# Substitutions in a nanobody directed at an Hpt domain-containing protein

Target, an Hpt domain-containing protein from the Bacteroidota/Chlorobiota group: MSNPSSIPYRLPDTLPTDPVLADLLPLFTQQWLSDLHDAHSLFVTKSDPEALYRLGHTIKGSFAQFGFTHLAPLGKDIMECSKSGDWEGAQVLLKHLEDLLGELQKRL

Starting nanobody: QVQLVESGGALVQPGGSLRLSCAASGFVVRIANLRWYRQAPGKEREWVAGMESDTGSTSYEDSVKGRFTISRDDARNTVYLQMNSLKPEDTAVYYCNVEFLREYWGQGTQVTVSS

Predicted starting complex, target first:
Amino acid sequence: MSNPSSIPYRLPDTLPTDPVLADLLPLFTQQWLSDLHDAHSLFVTKSDPEALYRLGHTIKGSFAQFGFTHLAPLGKDIMECSKSGDWEGAQVLLKHLEDLLGELQKRL
Amino acid sequence: QVQLVESGGALVQPGGSLRLSCAASGFVVRIANLRWYRQAPGKEREWVAGMESDTGSTSYEDSVKGRFTISRDDARNTVYLQMNSLKPEDTAVYYCNVEFLREYWGQGTQVTVSS
Repeated sequence: MSNPSSIPYRLPDTLPTDPVLADLLPLFTQQWLSDLHDAHSLFVTKSDPEALYRLGHTIKGSFAQFGFTHLAPLGKDIMECSKSGDWEGAQVLLKHLEDLLGELQKRL
Repeated sequence: QVQLVESGGALVQPGGSLRLSCAASGFVVRIANLRWYRQAPGKEREWVAGMESDTGSTSYEDSVKGRFTISRDDARNTVYLQMNSLKPEDTAVYYCNVEFLREYWGQGTQVTVSS
């Protein structure tokens, strides 16, 4: 069984300070929380590894572009889970990211 | 909760110009693939212009190339379509489309090019 304390991803100490990114951060957070919640449907059938791969790729790209470079590798880990068929590992990572975004939302 | 509201459609003479706007709420345009589509009466909806999220690369349907320009204003969370040298065949309802993990559509704005 996966141990949640072994997941290395944490919220950064410093949030994006670019005025445009800072103004959009609440919307970015809310949008991702909604999309991650809906993404759990992938884990009902476990039949669409390409969709899981695209989800991981989108996480990697969008978090990097928005200034969360330390969280972008979580998206890469999900892409690797897609390649290896590790649906349980991917789901644990998604739940962790969802928890981090929930905590971020409270700080905003 | 996602809303896309197009505006700027109007009646213009051939050769005129318009700028369409698509204001997004509940959605961040900076990280999305952005597109404009149009639908003329009695015809299928057709792709007009697009902007890729990762590179900002733009592309256009052949009949509008050189006349139309898609752009984005991240601070206003808005997508634009600048339309120059308008022709009667550009008459259509224009739709904003954004894609992240899912596609979202606006309600459309009417552009009419007529003498």

The site was a helical surface of the target with both nonpolar and acidic residues. The nanobody's CDR1 lay against target L21, L27, F28, Q31 and S62, while CDR3 met target W32, D35, D38, L55, T58 and S62. Numbering is sequential along each chain, not by an antibody scheme.

All structures, and all verdicts on whether binding rose, fell or held, came from computation rather than measurement. Each mutant was built on and compared with the incumbent, the best design up to that point.

## G26Y and V28L

In CDR1, G26 grazed target L27 and Q31, while V28 packed against target L27 and F28 and made a backbone hydrogen bond to Q31. The pair gave a predicted loss of binding, and the mutant could not be placed reliably. Both side chains grew, so crowding is plausible, though neither can be singled out.

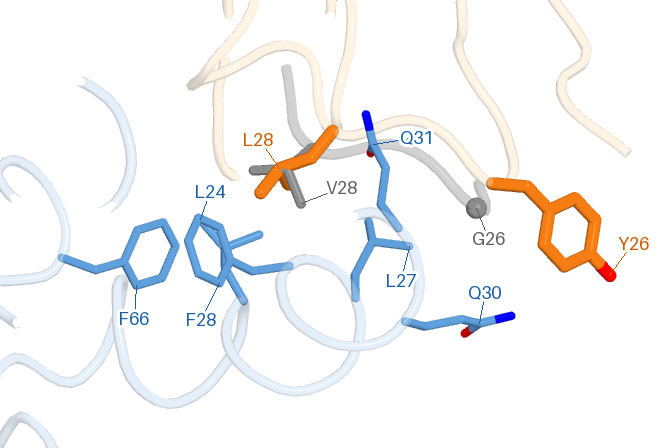
G26Y and V28L near target L27, F28 and Q31, with old side chains in gray, new ones in orange and target residues in blue. Only one of the repeated predictions is pictured each time, with dashes for its possible hydrogen bonds; some don't hold up in repeat predictions, and the text doesn't count them.

## R30K and L101D

Nanobody R30 rested on target L21, and L101 in CDR3 packed against target W32, D35, L55 and T58. This mutant was predicted to diminish binding sharply and had no dependable pose. Aspartate would put a negative charge beside target D35 and remove nonpolar packing, a likely cost, but the lysine may also have contributed.

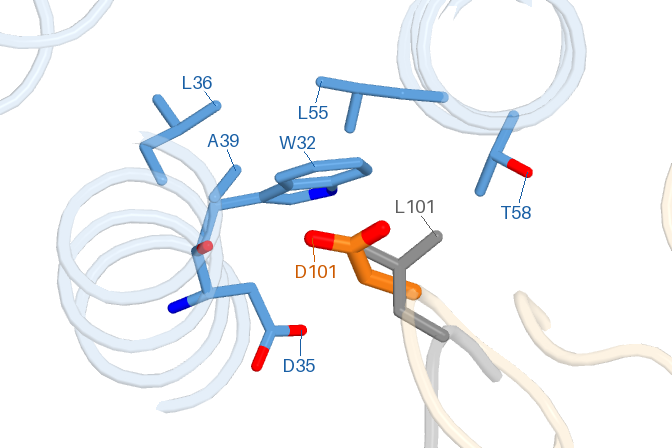
L101D beside target W32, D35, L55 and T58.

## R30L

Here R30, the nanobody's contact with target L21, was replaced alone. The result was a predicted gain, and the mutant became the incumbent. L30 packed on target F66 and formed a backbone hydrogen bond to target Q65. Elsewhere, nanobody V28 gained packing on target L24, and nanobody F27 loosened against target Q31. Leucine probably suited this nonpolar patch better than a long, charged arginine.

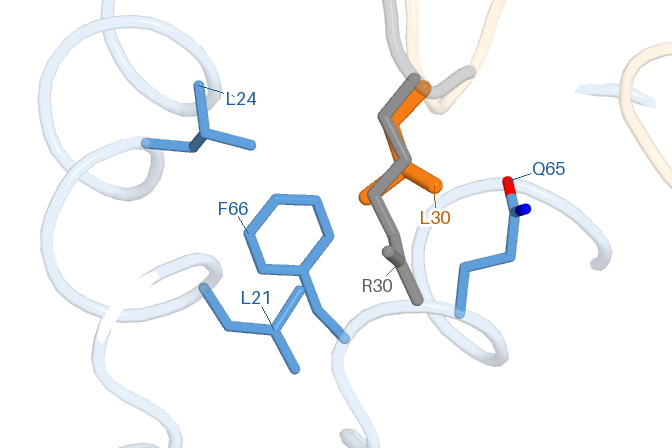
R30L among target L21, L24, Q65 and F66.

## L101I

Nanobody L101 lay against target W32, D35, L55 and T58. Its isomer left predicted binding essentially unchanged, so the incumbent stood. I101 kept all these contacts except L55, while nanobody V28 lost its packing on target L24. The position apparently tolerated a differently branched aliphatic side chain.

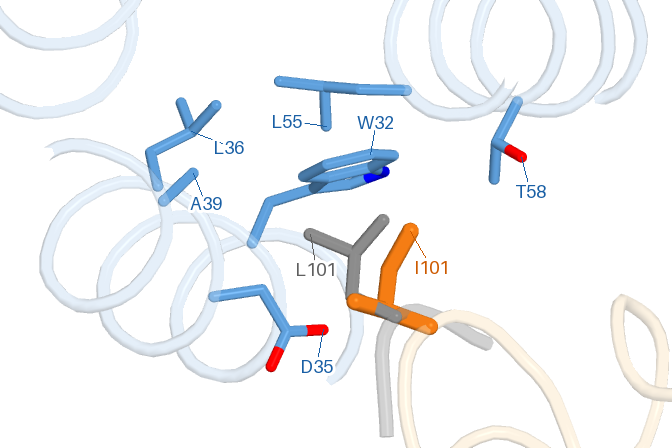
L101I with target W32, D35, L55 and T58.

## G26S

Nanobody G26 only brushed target L27. Serine brought a large predicted loss, with no trustworthy pose. So marginal a contact does not explain the result, although an effect on loop shape is possible.

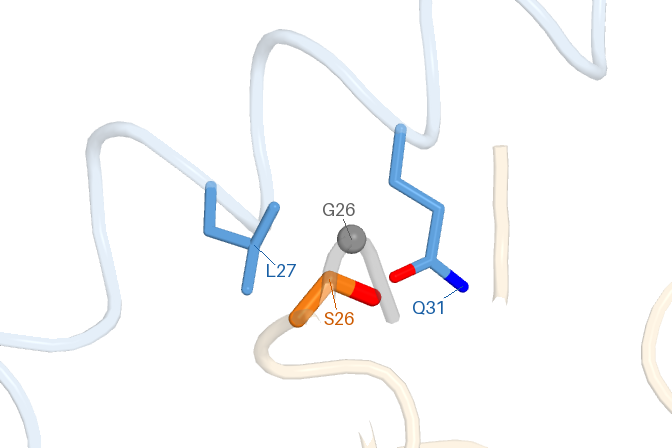
G26S near target L27 and Q31, with the mutant laid onto the earlier design's pose.

## F27R and L101F

Nanobody F27 made glancing contact with target L27 and Q31, and L101 occupied the surface around target W32 and L55. Together the substitutions were predicted to diminish binding greatly, and the docking became uncertain. A ring may have been too bulky at 101, or a charge unsuitable at 27.

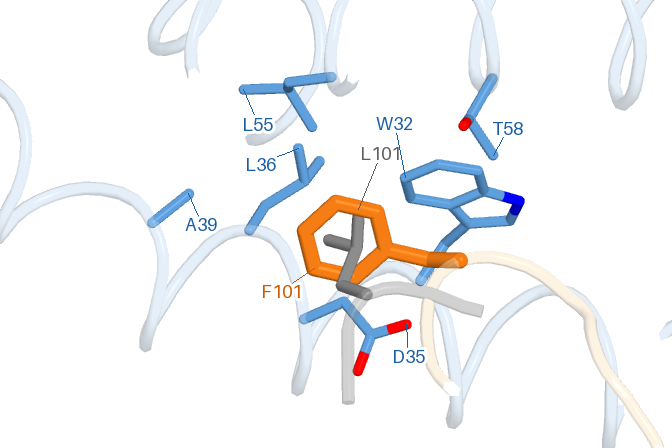
L101F alongside target W32, D35, L55 and T58.

## I31N and S53E

Nanobody I31 packed on target F28, S62 and F66, and S53 in CDR2 made a backbone hydrogen bond to target Q65. A large predicted loss followed, without a reliable model of the complex. Asparagine would be a poor partner for two phenylalanines, although the larger, charged glutamate could also have interfered.

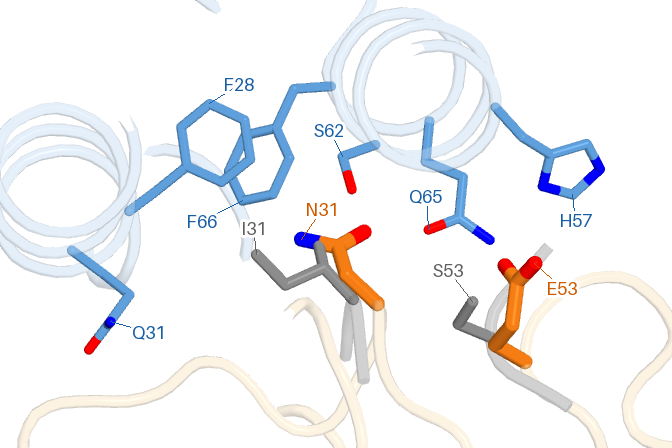
I31N and S53E with target F28, S62, Q65 and F66.

## L30T and I31V

Nanobody L30 engaged target Q65 and F66, and its neighbor I31 touched target F28, S62 and F66. Shortening both was predicted to diminish binding severely, and no convincing pose emerged. The pair removed nonpolar surface near target F66 and added a hydroxyl, but their separate effects were unresolved.

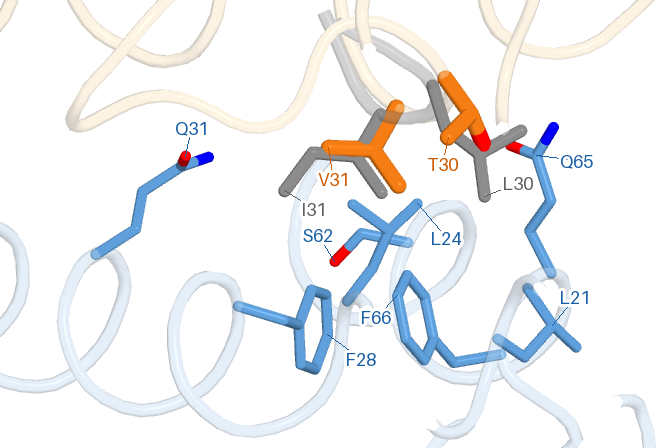
L30T and I31V near target L24, F28, S62, Q65 and F66.

## F27Y and D54S

Nanobody F27 skimmed target L27 and Q31, while D54 in CDR2 hydrogen-bonded to target H57. The outcome was a predicted loss. Y27 packed on target Q31, but S54 only grazed target H57 and G61, and nanobody L101 lost its packing on target T58. The missing hydrogen bond is a plausible cause, though the tyrosine cannot be cleared.

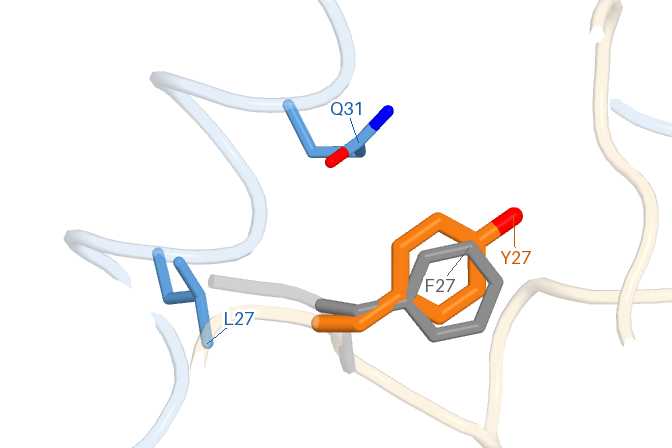
F27Y next to target L27 and Q31.

## G26W and F100I

Nanobody G26 lay at the edge of target L27, whereas F100 in CDR3 packed on target W32, T58 and S62. The predicted loss was large, and the mutant's position was left uncertain. Isoleucine may not have replaced the broad ring against target W32, and tryptophan added considerable bulk to CDR1.

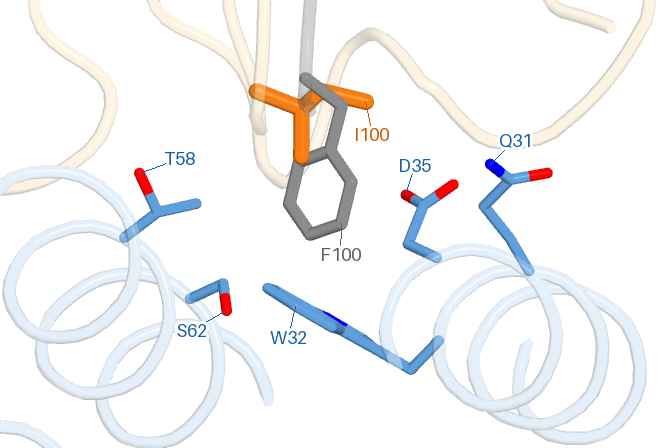
F100I facing target W32, T58 and S62.

## F27Y and L30I

Nanobody F27 lightly touched target L27 and Q31, and L30 contacted target F66 and Q65. These conservative substitutions were predicted to diminish binding. Y27 packed on target Q31 and I30 on target L24 and F66, but the backbone bond to Q65 disappeared, as did the packing of nanobody V28 on L24. Branching closer to the backbone may have shifted the loop, though F27Y was again present.

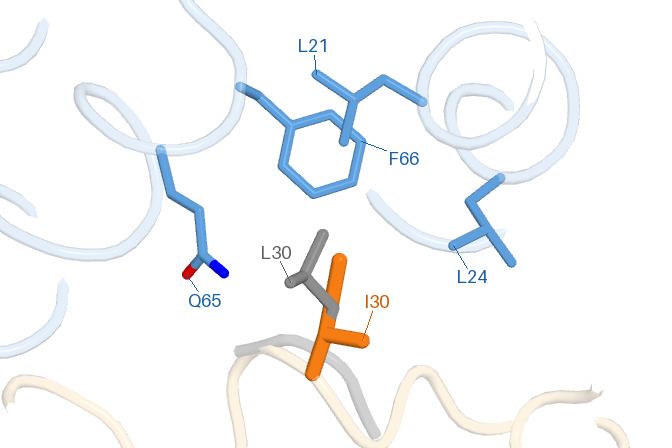
L30I amid target L21, L24, Q65 and F66.

## L30N

Nanobody L30, which packed on target F66 and bonded through its backbone to Q65, was changed alone. Asparagine produced a large predicted loss and no credible pose. Because the two side chains are similar in size, the result suggested that this patch favored nonpolar character.

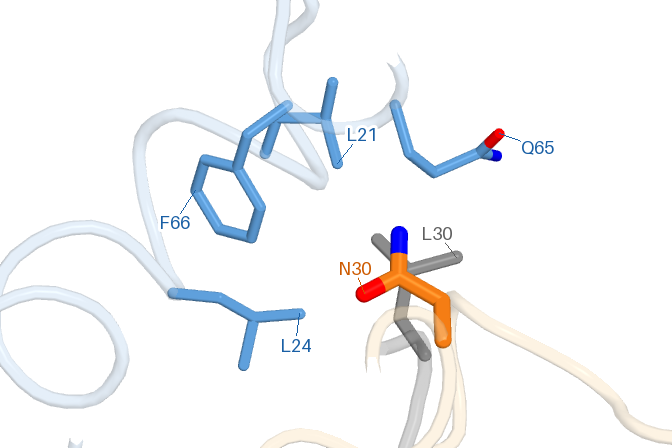
L30N with target L21, L24, Q65 and F66.

## G26R and L101V

Nanobody G26 had scant contact with target L27, and L101 spanned target W32, D35, L55 and T58. The combination was predicted to boost binding and was carried forward as the incumbent. R26 only grazed target L27 and Q31, V101 kept just W32 and D35, and nanobody V28 lost its packing on target L24. These sparser contacts do not explain the gain, and neither substitution can take sole credit. Glycine was evidently not essential at 26 in this setting.

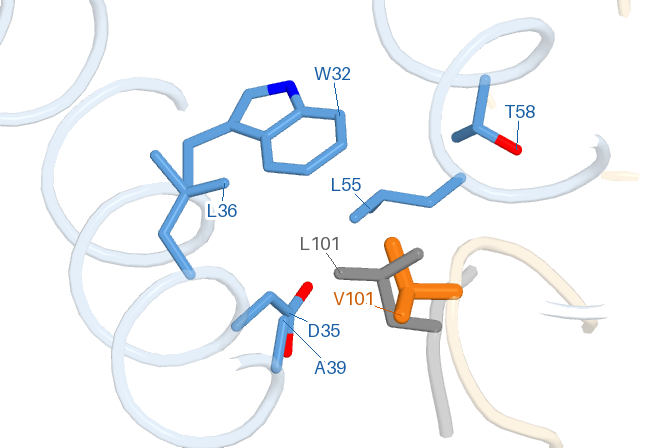
L101V against target W32, D35, L55 and T58.

## R26W and S53T

Nanobody R26 bordered target L27 and Q31, and the backbone of S53 bonded to target Q65. The mutant showed a large predicted loss and could not be docked with confidence. Tryptophan may have fitted the loop poorly, or threonine's extra methyl group may have disturbed the approach to Q65.

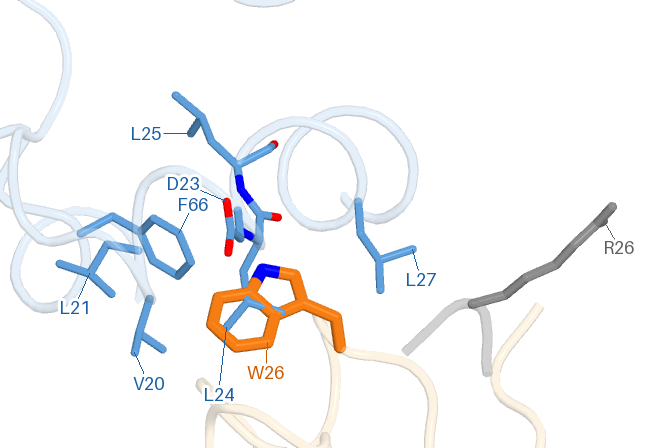
R26W near target L21, L24 and L27, with the mutant laid onto the earlier design's pose.

## R26E and I31Y

Nanobody R26 sat at the rim by target L27 and Q31, while I31 nestled against target F28, S62 and F66. These substitutions were predicted to diminish binding markedly, leaving the pose unresolved. Tyrosine may have been too large for that space, but the charge reversal at 26 confounded the comparison.

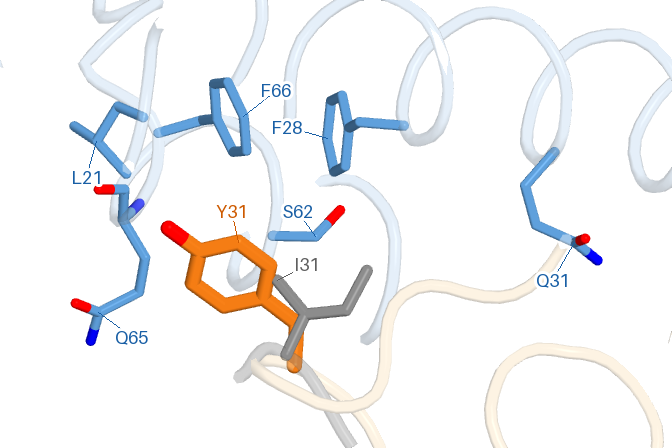
I31Y among target F28, S62, Q65 and F66.

## F27N

In this incumbent, nanobody F27 packed on target Q31. Asparagine alone caused a large predicted loss. The nanobody adopted a different pose, with N27 against target V20. The phenyl ring may therefore have helped to shape CDR1 or orient the nanobody, despite its modest direct contact.

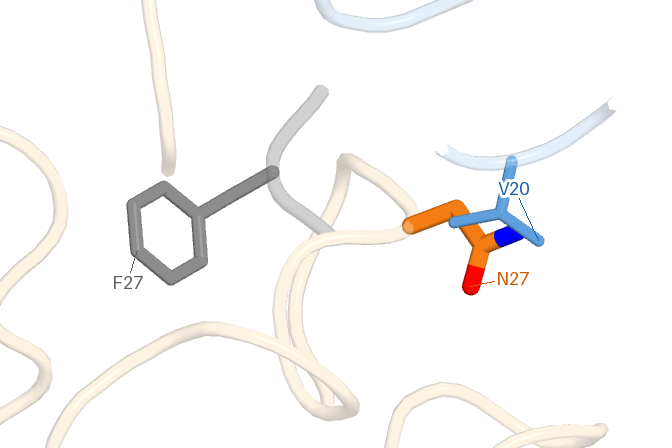
F27N by target V20, with the old binder laid onto the new pose.

## I31V and R102H

Nanobody I31 packed on target F28, S62 and F66, and R102 in CDR3 formed a salt bridge with target D38. The pair yielded a predicted gain and became the incumbent. V31 preserved the same contacts with a smaller side chain, and H102 hydrogen-bonded to target D38. A more compact fit may have helped, but neither substitution was tested alone. Valine's acceptance here made threonine the likelier problem in the L30T and I31V mutant, although the backgrounds differed.

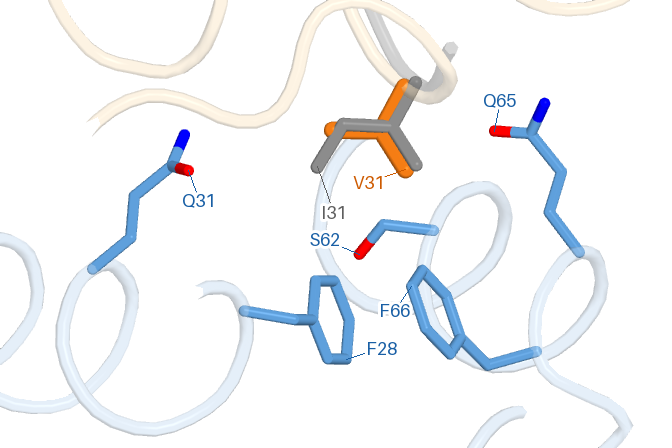
I31V with target F28, S62 and F66.

## S53T and F100I

Nanobody S53 made its backbone bond to target Q65, and F100 packed on target Q31, W32, T58 and S62. A large predicted loss resulted, with no well-defined pose. Removing the ring probably cost packing, but both substitutions had appeared in other losing pairs and neither was isolated.

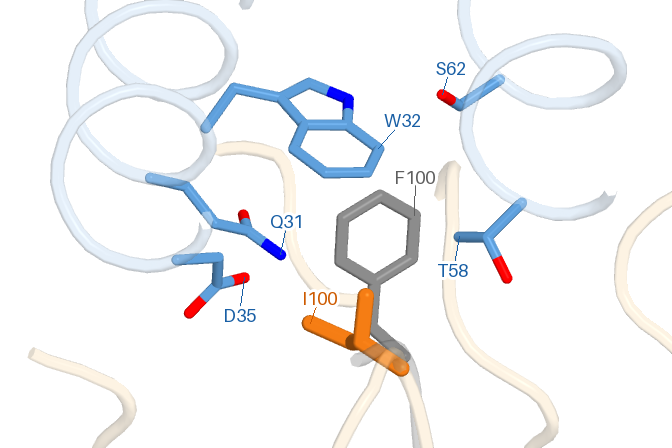
F100I near target Q31, W32, T58 and S62, with the mutant laid onto the earlier design's pose.

## R26G and V101L

Nanobody R26 grazed target L27 and Q30, and V101 packed on target W32 and D35. Restoring both starting residues was predicted to diminish binding, so the incumbent was kept. G26 brushed target L27, L101 regained target L55 and T58, and nanobody F27 gained packing on target Q31. Broader contact again failed to track the outcome, which supported R26 and V101 as a pair.

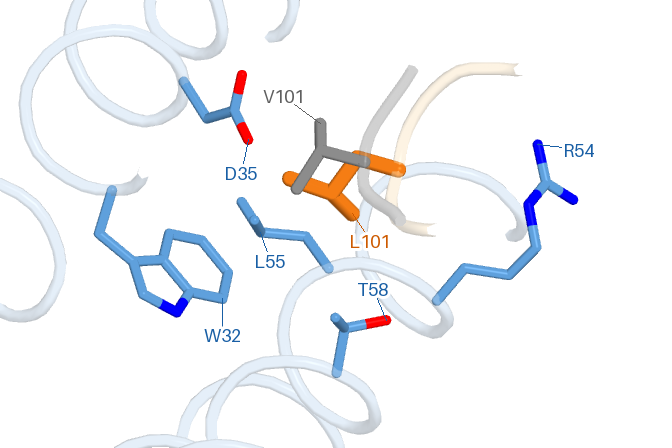
V101L beside target W32, D35, L55 and T58.

## The resulting design and the target's preferences

The best design carried G26R, R30L, I31V, L101V and R102H. It showed a large predicted gain over the start, with a confidently modelled interface.

Final nanobody: QVQLVESGGALVQPGGSLRLSCAASRFVVLVANLRWYRQAPGKEREWVAGMESDTGSTSYEDSVKGRFTISRDDARNTVYLQMNSLKPEDTAVYYCNVEFVHEYWGQGTQVTVSS

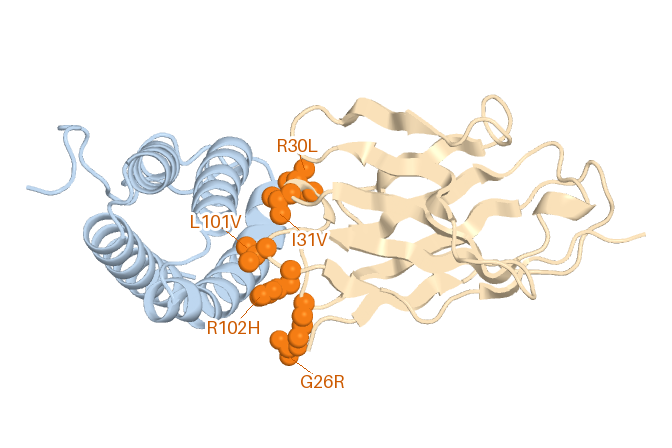
The whole final complex, with the target in pale blue, the nanobody in pale orange and side chains that differ from the start as orange spheres.

The predictions favored aliphatic CDR1 side chains against the target's nonpolar patch: nanobody V28 on target L24, L27 and F28, L30 on L24 and F66, and V31 on F28, S62 and F66. Leucine at 30 was the only gain traced to a single substitution. Backbone hydrogen bonds ran from nanobody V28 to target Q31, and from nanobody L30 and S53 to target Q65.

In CDR3, the favored designs kept the F100 ring against target W32, T58 and S62, a small aliphatic residue at 101 against W32 and D35, and a hydrogen-bond donor at 102 facing D38. Arginine at 26 was favored together with valine at 101, and histidine at 102 together with valine at 31.

The predictions argued most directly against asparagine at nanobody positions 27 and 30 and serine at 26. Evidence from pairs also discouraged aromatic residues at 26, 31 and 101, asparagine at 31, aspartate at 101, and replacement of S53, D54 or F100. Additional contacts alone did not ensure a predicted gain.